# Swaps in a nanobody against the antitoxin GhoS

The target was GhoS, the endoribonuclease antitoxin of a type V toxin-antitoxin system from Burkholderiaceae.

Target sequence: MAQFLTRVELHNATAADYEKLHTAMQQQKFSRTIPDDSGVRYHLPTAEYYSHGEIAANDVLELAKAAVRSIGKTASIITCNWTQAQWNGLPRA

Starting nanobody, numbered sequentially along the chain: QVQLQESGGGLVQAGGSLRLSCAASGRTDSIFKMGWFRQAPGKEREFVATIYLGGGSTYYTDSVKGRFTISRDNAKNTVYLQMNSLKPDDTAVYYCAAKILYFGDDSSFSLRNYWGQGTQVTVSS

Here is the predicted structure of the unmutated complex.
């Protein structure tokens, strides 16, 4: 089971555009929270998303691209398949 | 269920061209991506090209870049592989594949694969 972190930076965007992005990403089953090893979830920074599954990183990237296109914007996007993630200062969900 | 039917294979001289077609039928509204794989005798099936139906992004294996083009019919569940500058090394059975994205109980991303029966492409020198 692979785990992914996706970061999206919209181009020429307002705060309202980021709210549309969050909805579009959620419809594609991306999460704005990340689980620790015990399953406790934390809120990710703005426009960062967690996903997982039996899928390739390129497929996850294409899902994010589709979400961005659905709100009529372009974006800079990175998707990482990771084996270890660490964080500080994330509020508990 | 999704069914895939390839067409357009055959025998062609080196340097020639062929156009493969793959028509999808059944529950096609959930297809995430379609593509082509090939298998030469005694070798494993290898990736050739794919197209994502949502955004139209395309990807190719290195040995076919600049010679093959994958495309789709705008109105349809049909995908094409235009093969130009064919070489004897391109000789293989070409398989159409379709992948449907679905979500498991934990919202995990999963792909279900559907394959066509294959069409023979033979490139003579």
């Amino acid at each position: 089971m692979a785990q992914f972190l996706t970061r999206v930076e919209l181009h020429n965007a307002t705060a309202a555009d980021y709210e549309k992005l969050h909805t579009a990403m959620q419809q594609q089953k991306f999460s704005r929270t990340i689980p620790d090893d015990s399953g406790v979830r934390y809120h990710l920074p703005t426009a960062e998303y967690y996903s997982h599954g039996e899928i390739a990183a390129n497929d996850v990237l294409e899902l994010a691209k589709a979400a961005v296109r659905s709100i009529g914007k372009t974006a800079s996007i990175i998707t990482c398949n990771w084996t270890q993630a660490q964080w500080n200062g994330l509020p508990r969900a | 269920q999704v069914q895939l039917q390839e067409s357009g294979g055959g025998l062609v001289q080196a340097g020639g061209s062929l156009r493969l077609s793959c028509a999808a039928s059944g529950r096609t509204d959930s297809i995430f991506k379609m593509g082509w794989f090939r298998q030469a005798p005694g070798k494993e099936r290898e990736f050739v090209a794919t197209i994502y139906l949502g955004g139209g992004s395309t990807y190719y294996t290195d040995s076919v870049k600049g010679r093959f083009t994958i495309s789709r019919d705008n109105a349809k569940n049909t995908v094409y592989l235009q093969m130009n500058s064919l070489k004897p090394d391109d000789t293989a059975v070409y398989y159409c594949a379709a992948k449907i994205l679905y979500f498991g109980d934990d919202s995990s991303f999963s792909l279900r694969n559907y394959w066509g029966q294959g069409t023979q492409v033979t490139v003579s020198s």

Every structure and binding effect below was computed, and none was measured.

## Mutant 1: Y59P

In CDR2 of the binder, Y59 lay against target N58 and hydrogen-bonded to target E62. Per the model, binding after Y59P fell below that of the parent sequence, the best design so far. Proline held no lasting contact, and binder S57 lost its bond to target K65. Removing the hydroxyl and constraining the backbone probably loosened this edge of the interface. The swap was dropped.

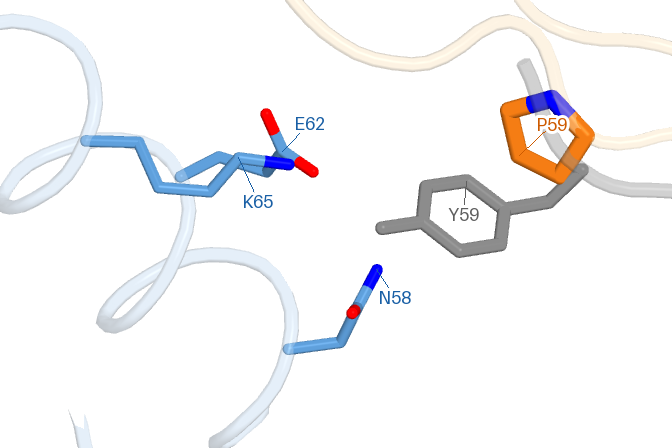
Y59P beside target N58, E62 and K65, with the old side chain in gray, the new one in orange and target residues in blue. The close-ups each come from a single predicted structure, whose polar contacts are dashed; a bond that most other predictions lack is treated as absent in the text.

## Mutant 2: Y52E and F109G

Binder Y52, in CDR2, rested on target D59 and E62 and hydrogen-bonded to D59. Binder F109, in CDR3, sat among target K29, F30, S51, I55, V60 and L63, its backbone paired with target H52 and E54. The binder with both swaps was predicted to underperform the parent sequence by a wide margin and could not be placed reliably. Either an acid facing acids or an emptied hydrophobic pocket could have been responsible. Neither swap was kept.

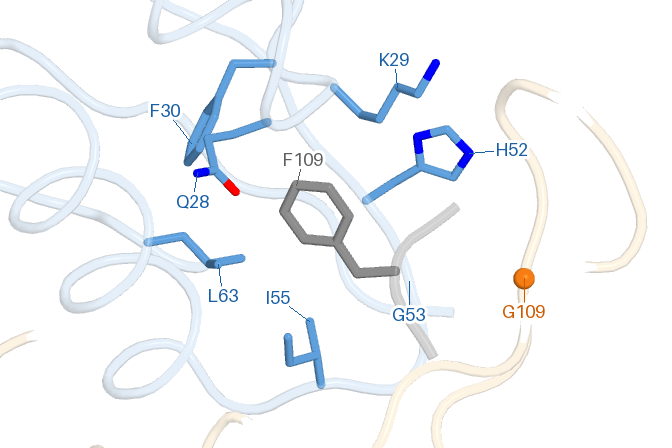
F109G, overlaid on the parent's pose, near target K29, F30, H52, I55 and L63.

## Mutant 3: F32S and G55R

Binder F32, in CDR1, leaned on target D59 and L63, while G55, in CDR2, only grazed target R69. In simulations of the complex, this variant bound far less favorably than the parent sequence, and its position was uncertain. Serine may have uncovered target L63, or arginine may have been repelled by target K65 and R69. Both swaps were discarded.

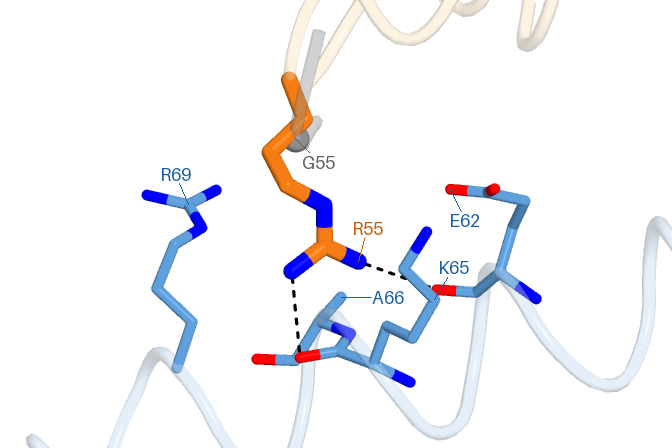
G55R near target E62, K65, A66 and R69.

## Mutant 4: Y52W

This swap enlarged the binder ring that met target D59 and E62. Y52W was a predicted setback for binding and was not kept. Tryptophan still hydrogen-bonded to target D59 and touched E62, but it now lay against target N58, which binder Y59 no longer reached. The larger ring may have crowded its neighbor.

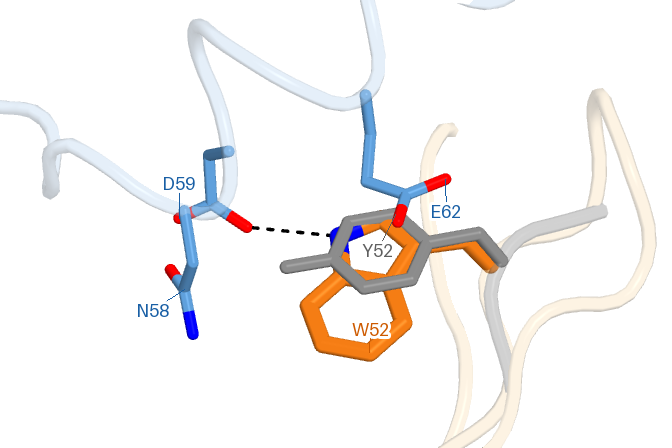
Y52W beside target N58, D59 and E62.

## Mutant 5: Y52E

Here glutamate alone replaced the binder tyrosine facing target D59 and E62. The modelled interface was plausibly far less stable, with no dependable pose, and the parent sequence stayed. Repulsion between carboxylates and loss of the ring were the likely causes. Because Y52E was so damaging by itself, mutant 2 said little about F109G.

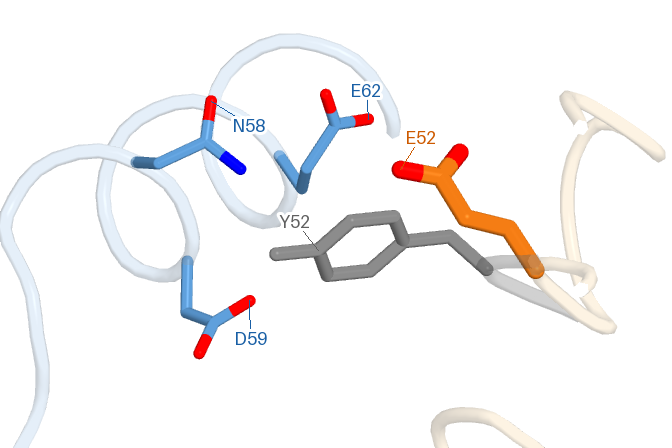
Y52E beside target N58, D59 and E62.

## Mutant 6: L101K and F103Y

In the binder's CDR3, L101 touched target L63, and F103 lay along target Q28 and K29. The model returned severely impaired binding for the pair, which was dropped. Lysine found no stable partner, and tyrosine retained only target K29. New hydrogen bonds formed elsewhere in the loop, but binder F109 lost its backbone bond to target E54. Placing a charge beside a hydrophobic patch seemed the likelier problem, though neither swap was tested alone.

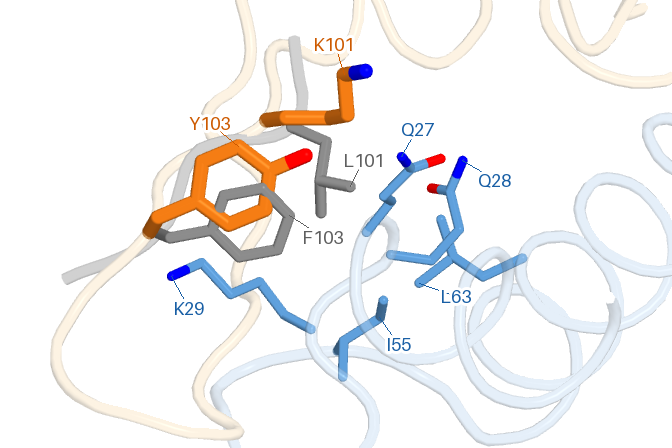
L101K and F103Y near target Q27, Q28, K29, I55 and L63.

## Mutant 7: Y59Q and F109W

Binder Y59 had contacted target N58 and E62, and F109 had occupied the pocket around target I55 and L63. Computed binding after these swaps moved downward, so the parent sequence was unchanged. Glutamine merely brushed target N58 and made no bond to E62. Tryptophan kept most pocket contacts and added a hydrogen bond to the backbone of target Q28. The cost could have come from losing the tyrosine, as in mutant 1, or from overfilling the pocket.

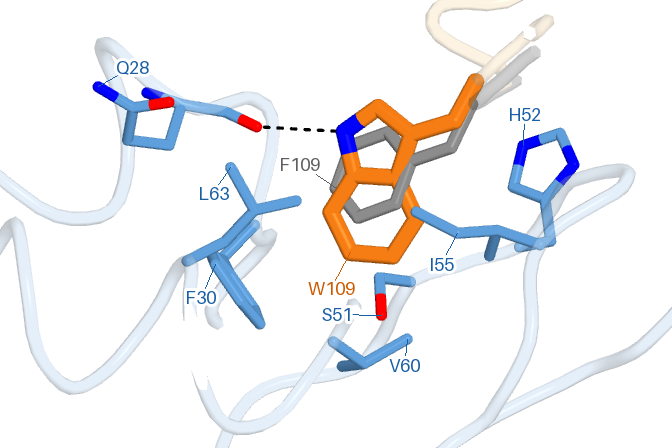
F109W among target Q28, F30, S51, H52, I55, V60 and L63.

## Mutant 8: F109L

Leucine replaced the binder ring that reached target K29, F30, S51, I55, V60 and L63. The F109L binder was predicted to outbind the parent sequence and took its place. Leucine touched only target I55 and L63 but preserved the backbone pairing with target H52 and E54, and binder S107 settled against target K29. The shorter contact list did not explain the gain. Perhaps a smaller side chain let the loop sit with less strain.

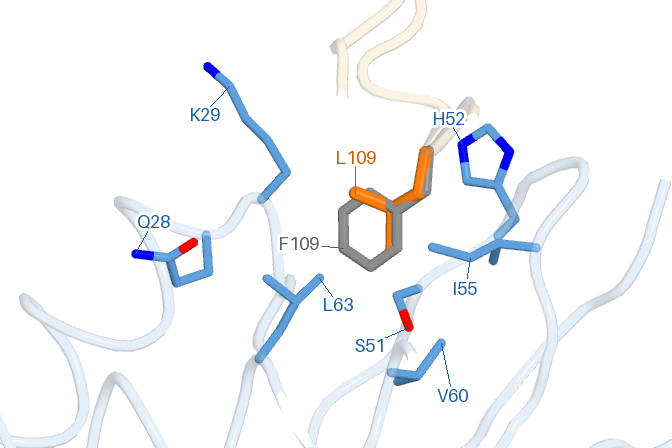
F109L among target Q28, K29, S51, H52, I55, V60 and L63.

## Mutant 9: Y52K and D106H

Binder Y52 faced target D59 and E62, and D106, in CDR3, bonded through its backbone to target H52. The simulated variant bound much less favorably than the parent sequence, gave no trustworthy pose and was set aside. Lysine might have complemented the acids, but the results at position 52 suggested that tyrosine's shape mattered beyond charge. D106H could also have contributed.

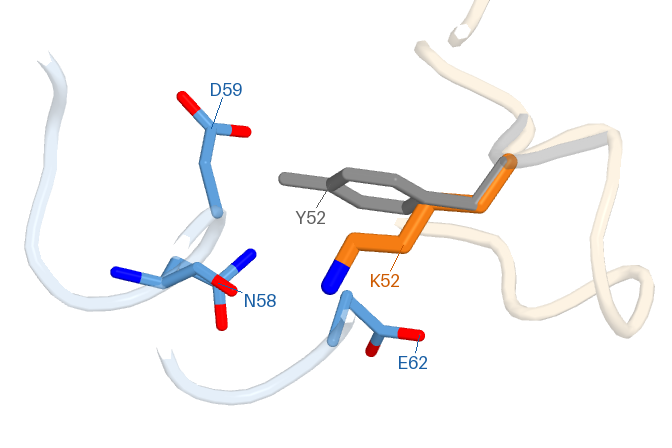
Y52K, overlaid on the parent's pose, near target N58, D59 and E62.

## Mutant 10: S57T and L109I

Binder S57, in CDR2, hydrogen-bonded to target E62 and K65, and L109 touched target I55 and L63. Together, the swaps were a neutral change for predicted binding, and the parent sequence was retained. Threonine kept serine's bonds, while isoleucine kept leucine's contacts and also reached target K29. Binder F103 slipped off target Q28. Conserving the hydroxyl and the aliphatic character probably left the fit much as it was.

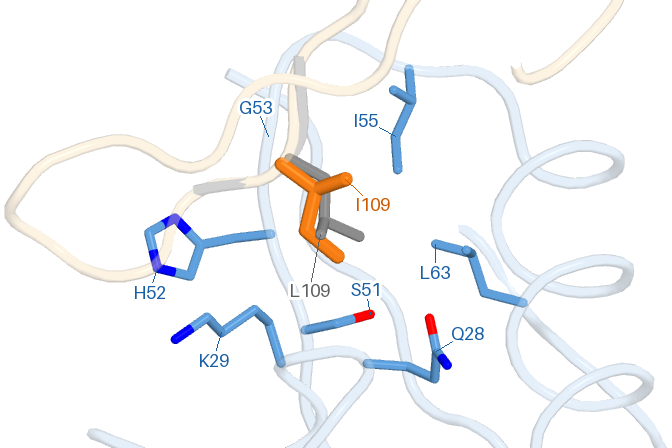
L109I among target Q28, K29, S51, H52, I55 and L63.

## Mutant 11: D106Q and L111N

In the binder's CDR3, the backbone of D106 bonded to target H52, and L111 covered target I55. After these swaps the computed interface was plausibly much less stable, and both were rejected. Glutamine preserved the backbone bond. Asparagine gave up target I55 for a hydrogen bond to the backbone of target E54. That bond may have been poor compensation for the lost hydrophobic cover, although removing the aspartate could also have mattered.

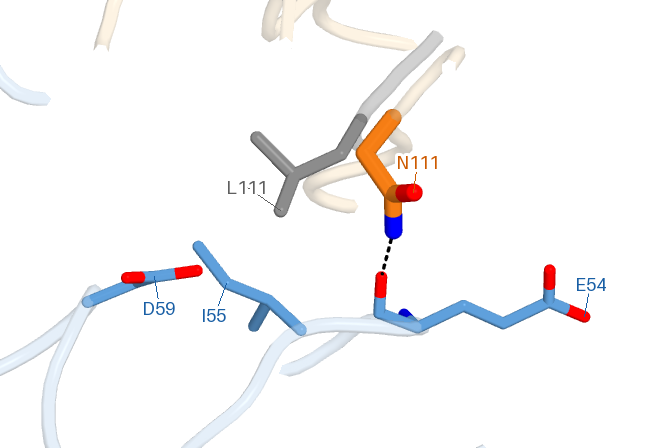
L111N near target E54, I55 and D59.

## Mutant 12: G55D

Binder G55 made only glancing contact with target R69. The model's output for G55D was impaired binding, and glycine stayed. Aspartate formed salt bridges with target K65 and R69, but it also sat close to target E62, which lost its hydrogen bond to binder S57. Repulsion and the cost of stripping water from a charge probably outweighed the salt bridges.

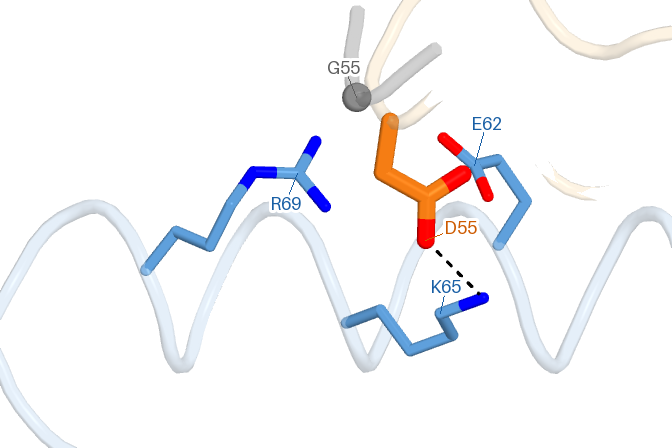
G55D beside target E62, K65 and R69.

## Mutant 13: G55V and S110F

Both binder residues were at the fringe of the interface, G55 skimming target R69 and S110, in CDR3, skimming target E54. Per the model, binding moved upward, and this mutant became the parent sequence. Valine nestled against target K65 and A66, with a backbone hydrogen bond to R69. Phenylalanine lay across target M1 and E54. Each plausibly buried more surface without adding charge, but their shares of the gain could not be separated.

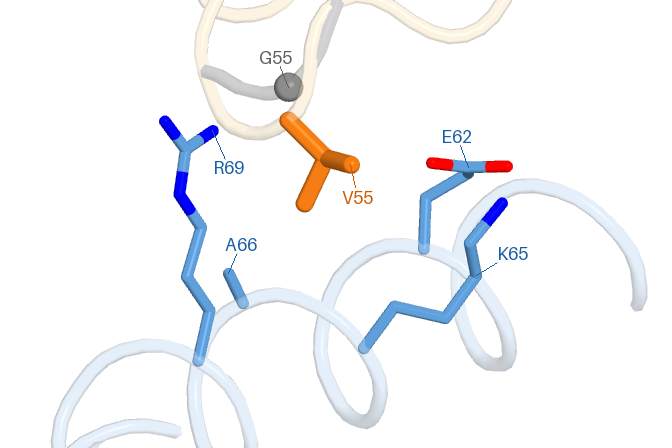
G55V beside target E62, K65, A66 and R69.

## Mutant 14: S57Y

The hydroxyl of binder S57 linked target E62 and K65. The binder with S57Y was expected to underperform the parent sequence, so serine remained. Tyrosine lay along target K65 and bonded to target R69 instead. Its neighbors rearranged: binder V55 left target K65, and binder Y52 lost its bond to target N58 and its packing against D59. The site appeared to suit a short hydroxyl side chain better than a long one.

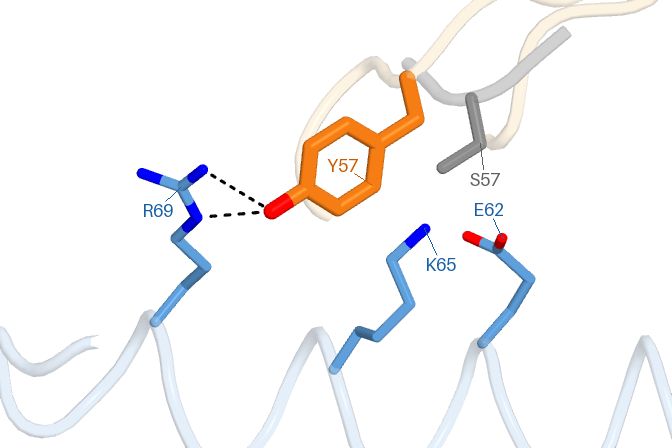
S57Y beside target E62, K65 and R69.

## Mutant 15: V55T and L109R

Binder V55 rested on target K65 and A66, and L109 touched target I55 while pairing with the backbone of target H52 and E54. In simulation, this variant bound far less favorably than the parent sequence, and it was discarded. Threonine added a hydrogen bond to target E62. Arginine reached into the pocket and bonded to target S51 and the backbone of Q28. Burying its charge among hydrophobic residues near target K29 was the likelier cost, though V55T was not tested separately.

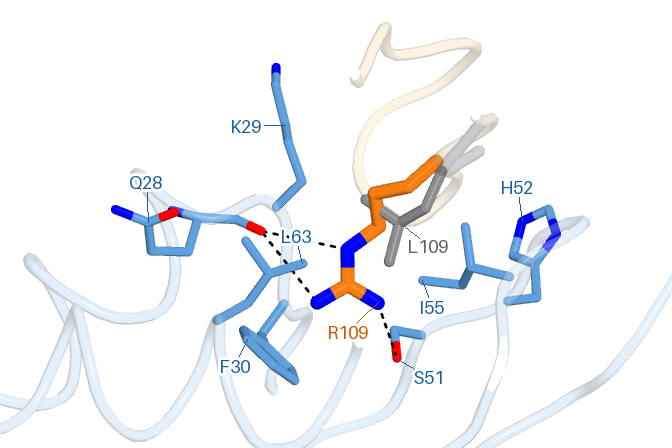
L109R among target Q28, K29, F30, S51, H52, I55 and L63.

## Mutant 16: F32L and F110M

Binder F32 contacted target D59 and L63, and F110 contacted target M1 and E54. The pair was a predicted improvement for binding and was carried forward. Leucine and methionine kept the same partners, while binder F103 regained target Q28 and binder S108 met target M1. The more flexible side chains may have let the loops settle closer, but neither swap could be credited alone.

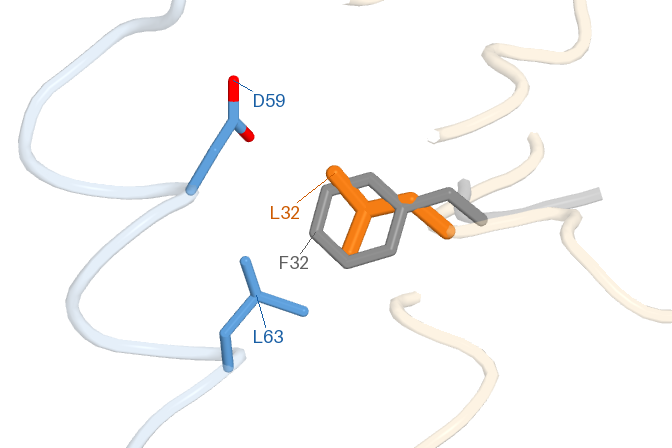
F32L beside target D59 and L63.

## The resulting design

Mutant 16 was the best overall, carrying F32L, G55V, F109L and S110M relative to the start. It was predicted to bind far better than the starting nanobody, with a confidently modelled interface.

Final sequence: QVQLQESGGGLVQAGGSLRLSCAASGRTDSILKMGWFRQAPGKEREFVATIYLGVGSTYYTDSVKGRFTISRDNAKNTVYLQMNSLKPDDTAVYYCAAKILYFGDDSSLMLRNYWGQGTQVTVSS

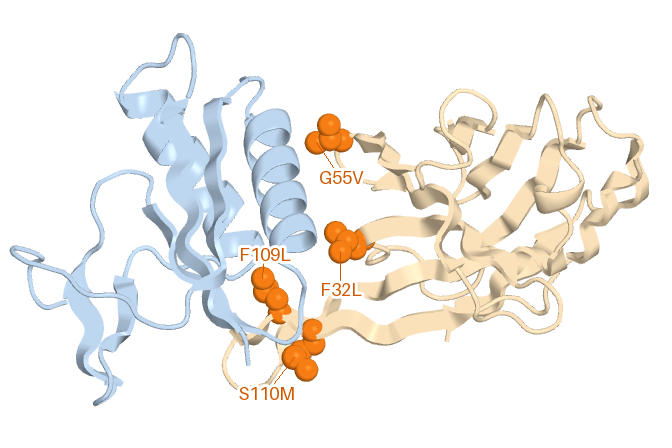
The whole final complex, with the target in pale blue, the binder in pale orange and side chains that differ from the start as orange spheres.

## What the predictions favored against GhoS

Along the target helix bearing D59, E62 and K65, the predictions favored binder Y52 and Y59, with a small hydroxyl residue at 57. Binder K33, never varied, kept a salt bridge with target D59. Every replacement of Y52 fared worse, whether larger, acidic or basic.

Around target I55 and L63, they favored moderately sized hydrophobic residues: leucine at binder positions 32, 101, 109 and 111, with isoleucine apparently tolerated at 109. The best design also retained the backbone pairing between binder 109 and target H52 and E54. At the edges, it used binder V55 against target K65 and A66, and binder M110 against target M1 and E54.

The predictions argued against charges at binder positions 52, 55, 101 and 109, polar replacements at 32 and 111, and extra bulk at 52 and 57, although much of this evidence came from paired swaps. Added salt bridges and hydrogen bonds often accompanied weaker predicted binding, whereas every gain came from swaps to uncharged, nonpolar side chains.